# Designing a nanobody against UPF0225 protein F6R98_18180

The surface this nanobody covers is mixed. Strands supply a greasy, aromatic patch with an acidic residue at its edge, a helix adds another acidic side chain, and a loop offers exposed backbone. The target is UPF0225 protein F6R98_18180, from Bacteria. All the structures are computer models, and every change in binding is a prediction, not a measurement.

Target sequence: MSSSPCPCGSGKKFSDCCGRYLDGGEYADDAERLMRSRYSAYTLRREDYLLATWYVSTRPAALHLEETDIHTRWLGLNVKRYYCNPLQPDRAEVEFVARYKNGGGRAHRLHEISHFVREQDRWFYVDGETDND

Starting nanobody: QVQLVESGGGLVQAGGSLRLSCAASGFRLNDYYLAWYRQAPGKEREWVAAINMRFNSIKYADSVKGRFTISRDNAKNTVYLQMNSLKPEDTAVYYCYVTGREEYWGQGTQVTVSA

Backbone model:
């Protein structure tokens, strides 16, 4: 089992963090854990996990990560804010910045406020407001 | 209703340049996989280039690498294919393809490169 630090930057081992969801069959308990696990899935090009955790109404038919993203290097994740309105406990927002490089180029930032919904005790990614550089 | 519309095709002499556009309506391109395909008469559709719109990672077919460049204008919800150093073998109908909630194809734009 992986003893490597989790790509999501939690400070935990992967197997005790996002690996529980990617490999261990557990569902994330809240939207922030789901968002962190989806970041880890991007770093590992786990397209299956990304699509399975995407809300059906917004899920892309495919991502093609193995085609376009094989040279993408992820540099880190910074979770800035988590919000859940107590009157709407099945909806949440997570604001984050992720950094990455495409091949040998300069580093880029993905700044996003992601929206999540919970159905049948499972959290799903819906969409986000994105500000790419 | 989702729609993809290609434009910018035409007749050009070998060595010339064209810029194709793929404009989307009914959804935002920002986060999807977008590819350019082409099809010459009597041949199978050929993948040309693709971009992951969320991360701006791009791949080109070997036959066009160094000559073709993908770019985008988010405000116009449009992706471009800049085609330089065109050759007669680049003659084809060029199609825009997106994997949004479903697979979407444009109707195509004709590119003809004369010797």
């Amino acid at each position: 089992m992986s003893s490597s630090p989790c790509p999501c930057g939690s400070g935990k081992k992967f197997s005790d963090c996002c690996g529980r969801y990617l490999d261990g069959g557990e569902y994330a308990d809240d939207a922030e854990r789901l968002m962190r696990s989806r970041y880890s899935a991007y770093t590992l090009r786990r397209e299956d996990y990304l699509l399975a955790t995407w809300y059906v109404s917004t899920r892309p038919a495919a991502l093609h990560l193995e085609e376009t993203d094989i040279h993408t290097r992820w540099l880190g994740l910074n979770v800035k804010r988590y919000y859940c309105n107590p009157l709407q406990p099945d909806r949440a927002e997570v604001e984050f910045v992720a950094r990455y490089k495409n091949g040998g180029g300069r580093a880029h930032r993905l700044h996003e406020i992601s929206h999540f919904v919970r159905e049948q005790d499972r959290w799903f990614y819906v969409d986000g407001e994105t500000d790419n550089d | 209703q989702v729609q993809l519309v290609e434009s910018g095709g035409g007749l050009v002499q070998a060595g010339g340049s064209l810029r194709l556009s793929c404009a989307a309506s009914g959804f935002r391109l920002n986060d999807y996989y977008l590819a350019w395909y082409r099809q010459a008469p009597g041949k199978e559709r050929e993948w040309v280039a693709a971009i992951n719109m969320r991360f701006n990672s791009i791949k080109y077919a070997d036959s066009v690498k160094g000559r073709f460049t993908i770019s985008r204008d988010n405000a116009k919800n449009t992706v471009y294919l800049q085609m330089n150093s065109l050759k007669p073998e680049d003659t084809a109908v060029y199609y825009c393809y997106v994997t949004g909630r479903e697979e979407y194809w444009g109707q195509g734009t004709q590119v003809t490169v004369s010797a």

Residues are numbered sequentially along each chain, so antibody numbering schemes do not apply.

On the target, the aromatic patch includes Tyr42, Trp74, Tyr100 and Leu110, with Glu112 close by. Glu67, Thr68 and Asp69 form a polar stretch, and residues 56 to 62 make up the exposed loop. In the starting model, the nanobody's CDR2 lies over the patch and the polar stretch, its CDR3 follows the loop, and Tyr33 of CDR1 and Trp47 of the framework meet Glu67.

Each variant is compared with the parent sequence, meaning the best design so far. A replacement is carried forward only if its variant ranks higher.

## 1. F55E

Problem: Phe55 is a large aromatic residue in the nanobody's CDR2. How does the variant rank when glutamate, which is acidic, takes its place?

Solution: F55E comes out far behind in the prediction, so Phe55 stays. In the parent sequence, Phe55 packs against the target's Tyr42, Trp74, Tyr100 and Leu110, while its backbone hydrogen-bonds to Tyr100 and Asn102. The variant yields no trustworthy pose, so its contacts cannot be read. A likely reason is that a charged side chain suits this greasy patch poorly.

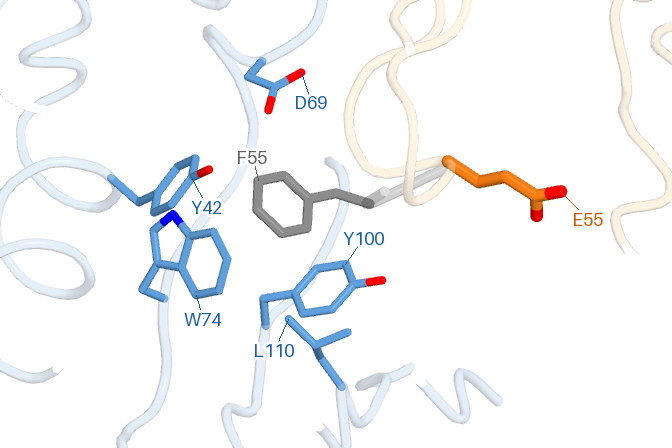
F55E laid onto the earlier design's pose, with the old side chain in gray, the new one in orange and target residues including Tyr42, Trp74, Tyr100 and Leu110 in blue. Throughout, dashed lines are the polar contacts of just the one model drawn; the text counts only contacts that most of the models share.

## 2. R101L

Problem: Arg101 sits in CDR3. What happens when leucine, uncharged and greasy, replaces it?

Solution: The variant ranks far lower, and the parent sequence is unchanged. The Arg101 side chain hydrogen-bonds to the backbone of the target's Ser57 and packs against that residue. With leucine the model does not settle on a reliable pose. Leucine's side chain cannot hydrogen-bond, which probably matters beside exposed backbone.

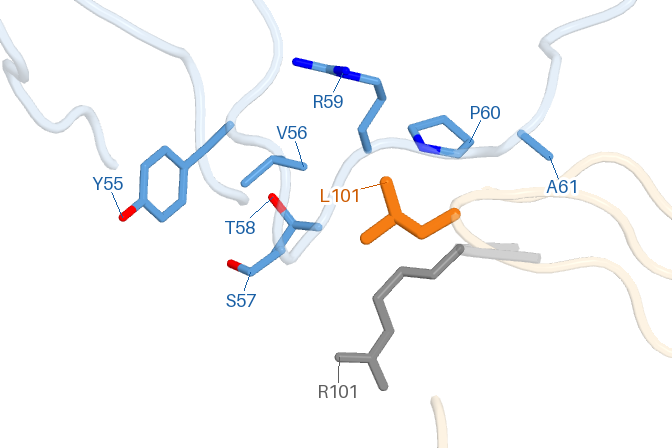
R101L laid onto the earlier design's pose, near target residues Val56, Ser57, Thr58 and Arg59.

## 3. S57A

Problem: Ser57 is a small polar residue in CDR2. Does alanine, which lacks the hydroxyl, change the ranking?

Solution: Predicted binding is stronger, and S57A joins the parent sequence. The nanobody's Ser57 hydrogen-bonds to the target's Asp69; Ala57 gives that up and packs against Thr68 and Asp69 instead. Close packing may be worth more here than the lost hydrogen bond.

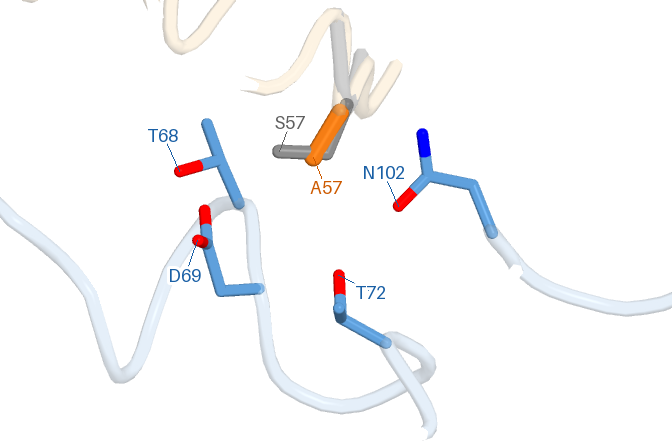
S57A, near target residues Thr68, Asp69, Thr72 and Asn102.

## 4. Y33Q with R54Y

Problem: Two replacements arrive together. Y33Q swaps an aromatic residue for a polar one in CDR1, and R54Y swaps a positive charge for an aromatic ring in CDR2. Where does the pair rank?

Solution: It falls far behind the parent sequence in the prediction, and neither replacement is kept. Tyr33 packs against the target's His64, Glu67 and Thr68 and hydrogen-bonds to Glu67. Arg54 forms a salt bridge with Glu112, hydrogen-bonds to Tyr42 and Tyr125, and makes a backbone hydrogen bond to Asn132. No dependable pose emerges for the variant. Tyrosine cannot replace the arginine's charge, but the two effects cannot be separated here.

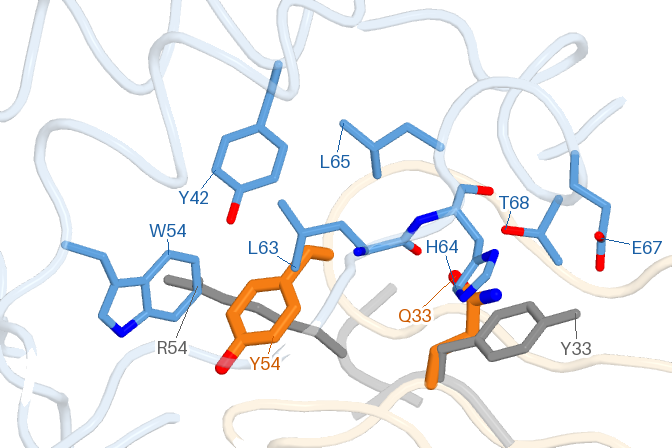
Y33Q and R54Y laid onto the earlier design's pose, near target residues Tyr42, His64, Glu67 and Thr68.

## 5. T99I

Problem: Thr99 lies in CDR3 and carries a hydroxyl. How does isoleucine, bulkier and greasier, compare?

Solution: T99I ranks lower, so threonine remains. The Thr99 side chain hydrogen-bonds to the backbone of the target's Ala62 and packs on that residue. Ile99 touches more of the loop, packing against Ala61, Ala62 and His64, but its side chain cannot hydrogen-bond. The extra greasy contact apparently does not repay that loss.

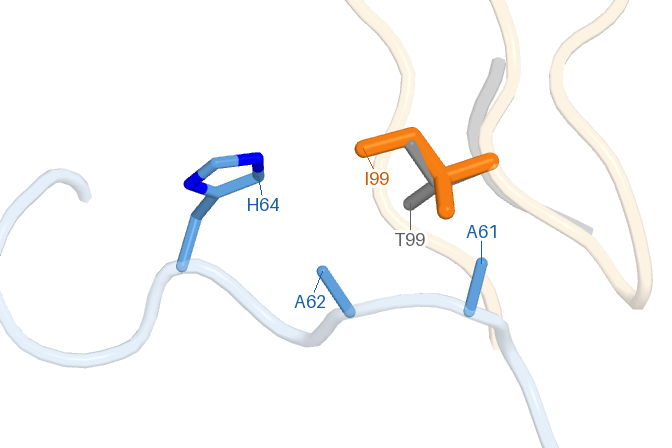
T99I, near target residues Ala61, Ala62 and His64.

## 6. T99I with R101L

Problem: Both CDR3 replacements, seen singly above, are now combined. Does the pair behave differently?

Solution: Predicted binding is far weaker, and the parent sequence stands. Ile99 again packs against Ala61, Ala62 and His64 of the target, while Leu101 packs against Thr58. Both side-chain hydrogen bonds to the loop's backbone are gone, which fits the result of each replacement on its own.

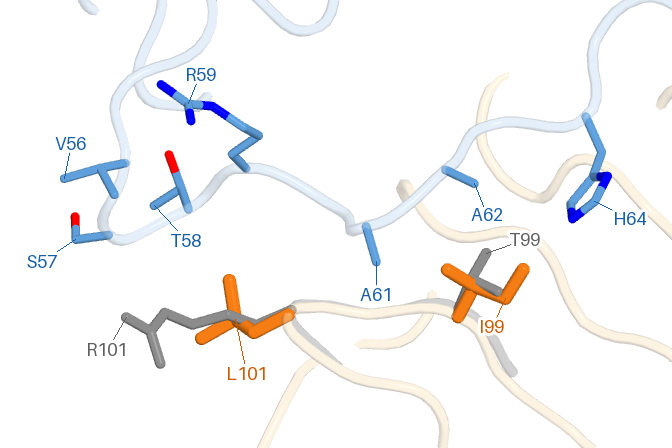
T99I and R101L, near target residues Ser57, Thr58, Ala62 and His64.

## 7. I58T

Problem: Ile58 is a greasy residue in CDR2. What does the more polar threonine do to the ranking?

Solution: The variant comes out behind in the prediction, and Ile58 is retained. Both side chains only graze the target's Thr68, so direct contact does not explain the drop. Elsewhere, the nanobody's Asp31 gains packing on Trp54, and Arg54 loses its hydrogen bond to Tyr42. The cause remains open.

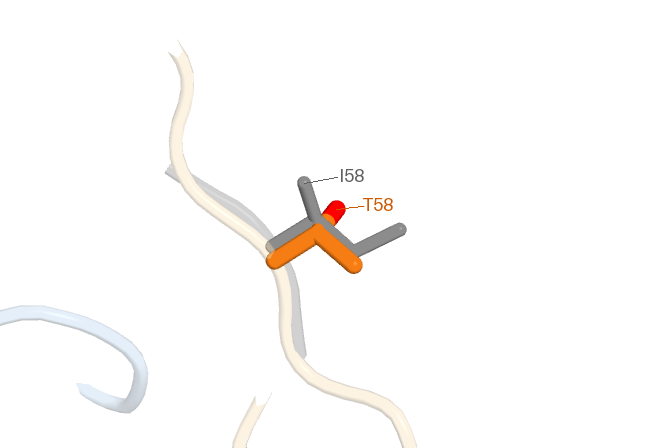
I58T, with no target residue close enough to be drawn.

## 8. A50F with N52Q

Problem: In CDR2, A50F puts a large ring in place of a small side chain, and N52Q lengthens a polar one. How does the double variant fare?

Solution: It ranks far lower than the parent sequence, which is kept. Ala50 has only marginal contact with the target, whereas Phe50 packs against Glu67 and Thr68. Asn52 hydrogen-bonds to Asp69 and packs on it; Gln52 turns to the backbone of Leu63 and packs on Thr68. Trp47 also loses its contacts with Glu67. The added bulk may disturb this closely packed area, though the blame cannot be divided between the two.

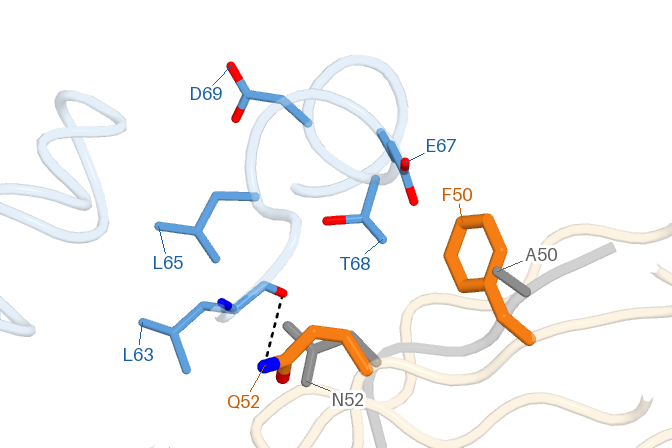
A50F and N52Q, near target residues Leu63, Glu67, Thr68 and Asp69.

## 9. A57V with I58V

Problem: Two neighbors in CDR2 both become valine: Ala57 grows, and Ile58 shrinks. Which way does the ranking move?

Solution: Predicted binding is weaker, and both residues stay as they are. Val57 keeps the packing on the target's Thr68 and Asp69 and adds Asn102. Val58 loses even the light touch on Thr68, and the backbone hydrogen bond from the nanobody's Asn56 to Asn102 disappears. Valine's extra size at 57 may crowd that strand, but this pair cannot prove it.

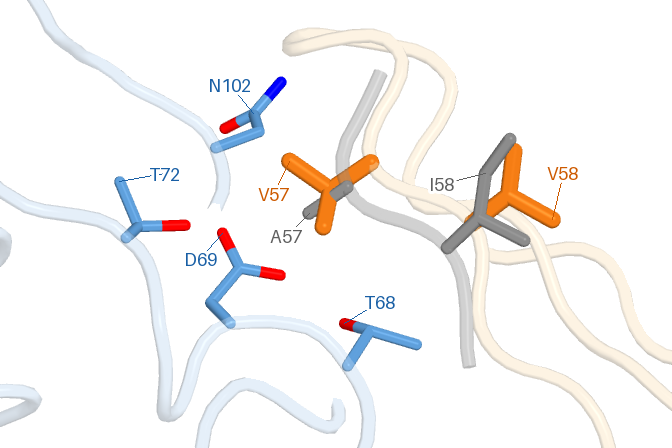
A57V and I58V, near target residues Thr68, Asp69, Thr72 and Asn102.

## 10. F55I with G100A

Problem: F55I trades an aromatic side chain for a branched greasy one in CDR2, while G100A adds a methyl group in CDR3. What is the combined outcome?

Solution: The pair comes out ahead in the prediction, and both replacements enter the parent sequence. Ile55 packs against the target's Thr72, Trp74 and Tyr100, giving up Tyr42 and Leu110, and keeps the backbone hydrogen bonds to Tyr100 and Asn102. Ala100 keeps the backbone-to-backbone hydrogen bond with Ala61. Arg54 loses its hydrogen bond to Tyr42 without spoiling the result. Isoleucine may simply fit the patch better, but the gain belongs to the pair.

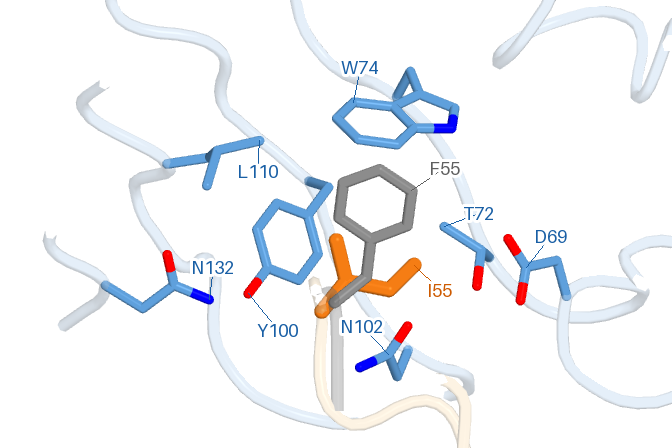
F55I, near target residues Thr72, Trp74, Tyr100 and Asn102.

## 11. R54P

Problem: Arg54 in CDR2 is long and positively charged. Can proline, rigid and uncharged, stand in for it?

Solution: R54P ranks far lower, so arginine stays. In the current parent sequence, Arg54 packs on the target's Tyr42, forms a salt bridge with Glu112 and makes a backbone hydrogen bond to Asn132. Pro54 keeps only the packing. The whole pose shifts, and the contacts of Trp47 with Glu67 and of Asn52 with Asp69 suffer. Losing the positive charge opposite Glu112 is a likely contributor.

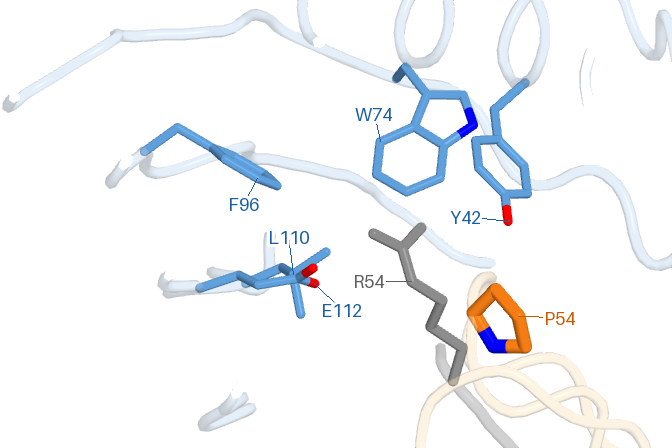
R54P, near target residues Tyr42, Trp74, Leu110 and Glu112.

## 12. T99E with R101M

Problem: In CDR3, T99E introduces a negative charge and R101M removes a positive one. How does this variant rank?

Solution: It comes out behind the parent sequence in the prediction, and neither replacement is kept. Glu99 leaves the backbone of the target's Ala62 to hydrogen-bond with His64 and pack on it. Met101 packs on Thr58 but loses the side-chain hydrogen bonds that Arg101 makes to the backbone of Val56 and Ser57. The pose shifts, and Tyr33 lets go of Glu67. Fewer polar links to the loop's backbone may explain the drop.

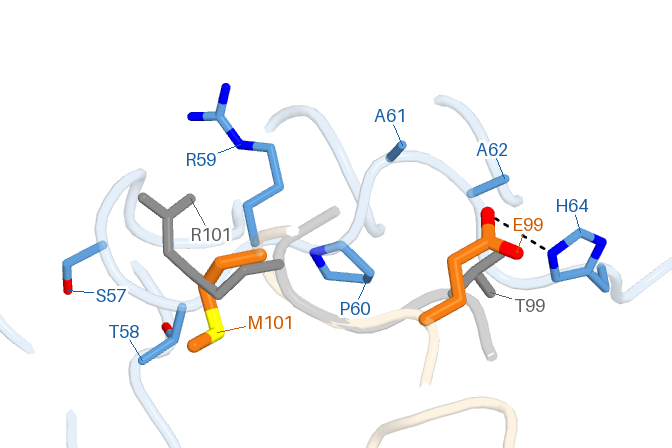
T99E and R101M, near target residues Ser57, Thr58, Ala62 and His64.

## 13. D31E with R54S

Problem: D31E lengthens an acidic side chain in CDR1, and R54S puts a short polar residue at 54 in CDR2. Where does the pair land?

Solution: Predicted binding is weaker, and the parent sequence is unchanged. Glu31 reaches the target's Trp54, Tyr125 and the backbone of Gly128, though it also sits near the like-charged Glu112. Ser54 keeps the backbone hydrogen bond to Asn132 but loses the salt bridge with Glu112 and the packing on Tyr42. The new contacts seem not to make up for the missing charge pair.

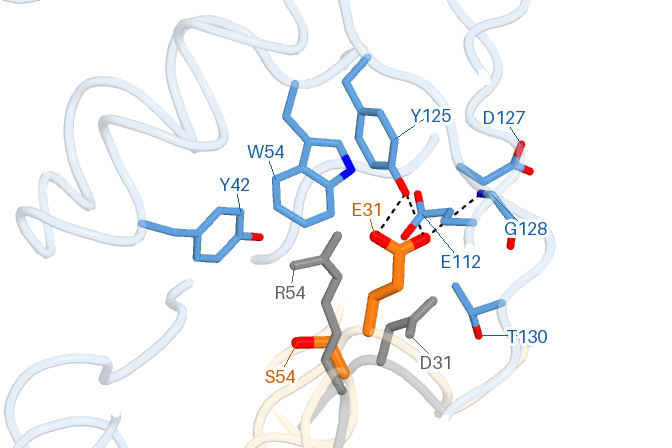
D31E and R54S, near target residues Tyr42, Trp54, Glu112 and Tyr125.

## 14. R54S

Problem: Now serine replaces Arg54 alone. Does the ranking change without D31E?

Solution: This variant falls far behind in the prediction, and Arg54 remains. Ser54 still packs on the target's Tyr42, but the salt bridge with Glu112 and the backbone hydrogen bond to Asn132 are both lost. Ile55 also loses its packing on Thr72 and its backbone hydrogen bond to Tyr100. A short, uncharged side chain cannot pair with Glu112. The drop is larger than with D31E present, so Glu31 may offset part of the damage.

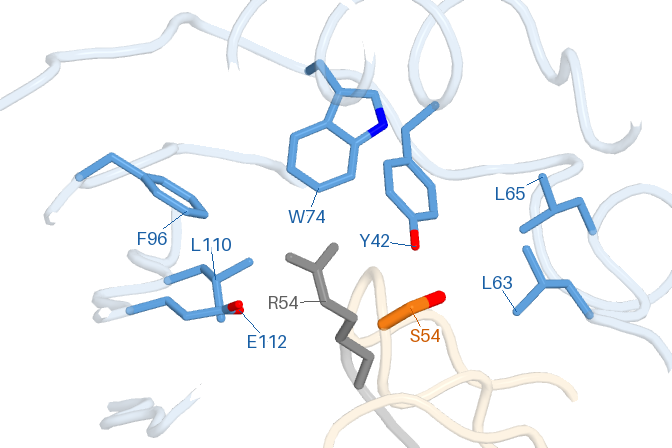
R54S, near target residues Tyr42, Trp74, Leu110 and Glu112.

## 15. D31Q with A100G

Problem: D31Q removes a negative charge from CDR1, and A100G returns CDR3 position 100 to glycine. What does the prediction say?

Solution: The variant ranks level with the parent sequence, which therefore stays. Asp31 barely reaches the target's Thr130, while Gln31 hydrogen-bonds to Tyr125 and packs on it. Gly100 keeps the backbone hydrogen bond with Ala61, just as Ala100 does. Neither replacement appears to matter much, unless two opposite effects cancel.

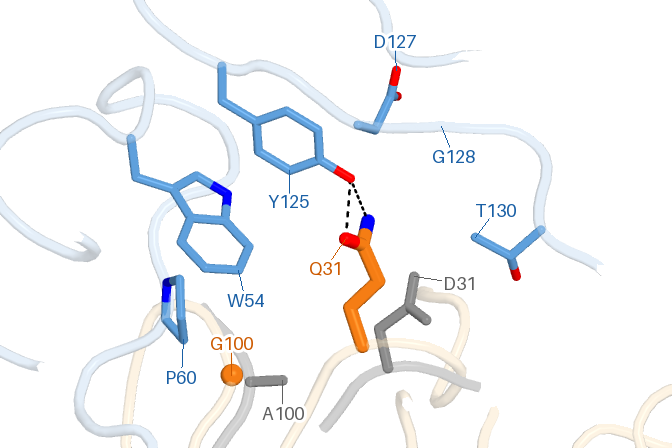
D31Q and A100G, near target residues Trp54, Pro60, Tyr125 and Thr130.

## 16. N52H

Problem: Asn52 is a polar residue in CDR2. How does histidine, larger and ring-shaped, perform there?

Solution: N52H ranks lower, and asparagine is kept. His52 still hydrogen-bonds to the target's Asp69 and even packs on it, while Arg54 regains a hydrogen bond to Tyr42. The listed contacts look no poorer, so they do not account for the result. Histidine's greater size is one possible factor.

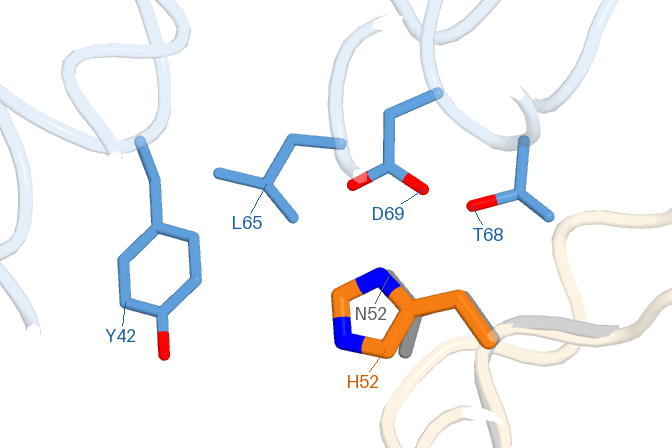
N52H, near target residues Tyr42, Leu65, Thr68 and Asp69.

## 17. Y97D

Problem: Tyr97 is an aromatic residue in CDR3. What follows when a small acidic residue takes its position?

Solution: Predicted binding is far weaker, and Tyr97 stays. Tyrosine only brushes the target's His64, and Asp97 has no lasting contact at all, so the direct change is minor. The larger losses lie elsewhere: Trp47 drops its hydrogen bond and packing on Glu67, and Tyr33 stops packing there. Tyr97 may help hold the nanobody's own loops in place, but the contacts cannot confirm this.

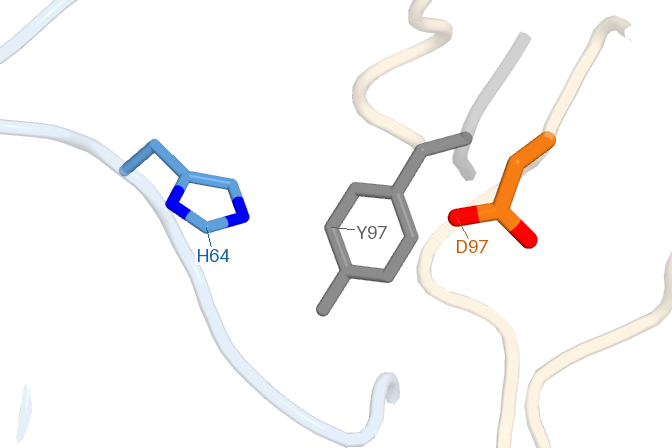
Y97D, near target residue His64.

## The overall best

The best design carries S57A, F55I and G100A, and its predicted binding is far stronger than that of the starting nanobody. Whether it binds in reality is unknown.

Final nanobody: QVQLVESGGGLVQAGGSLRLSCAASGFRLNDYYLAWYRQAPGKEREWVAAINMRINAIKYADSVKGRFTISRDNAKNTVYLQMNSLKPEDTAVYYCYVTAREEYWGQGTQVTVSA

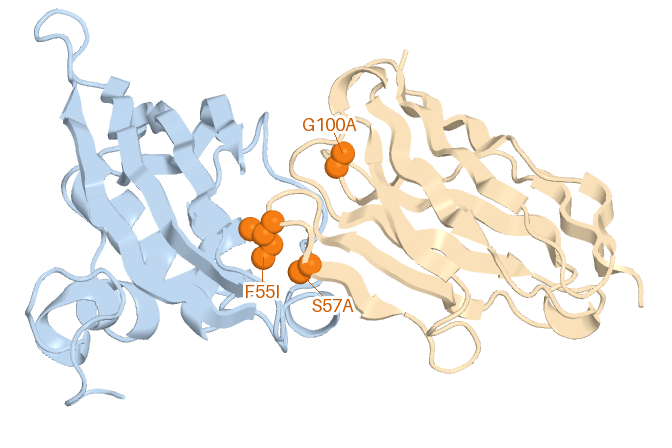
The whole final complex, with the target in pale blue, the binder in pale orange and the side chains that differ from the start as orange spheres.

## What this target wants from a binder

The predictions favor a greasy, uncharged side chain at position 55, facing Trp74 and Tyr100 of the target. Isoleucine ranks well there, though it was tested only alongside G100A, and glutamate is one to avoid. Next to it, position 54 calls for arginine opposite Glu112: serine and proline each fall far behind on their own.

Position 57 favors small alanine; valine there loses ground, but only in company with I58V. Asparagine at 52, facing Asp69, outranks histidine, and Ile58 is best left alone even though its contacts do not show why.

Along the exposed loop, side chains that hydrogen-bond to backbone do best: threonine at 99 and arginine at 101. Greasy substitutes gain packing at 99, yet still rank lower. Position 100 seems to tolerate glycine or alanine, since both keep the backbone link to Ala61.

Around Glu67, Tyr33, Trp47 and Lys59 all make contact. Y33Q was tried only with R54Y, and the other two were never replaced, so keeping them is caution and not a tested rule. Tyr97 also deserves to stay, a reminder that a residue with little target contact can still matter to the prediction.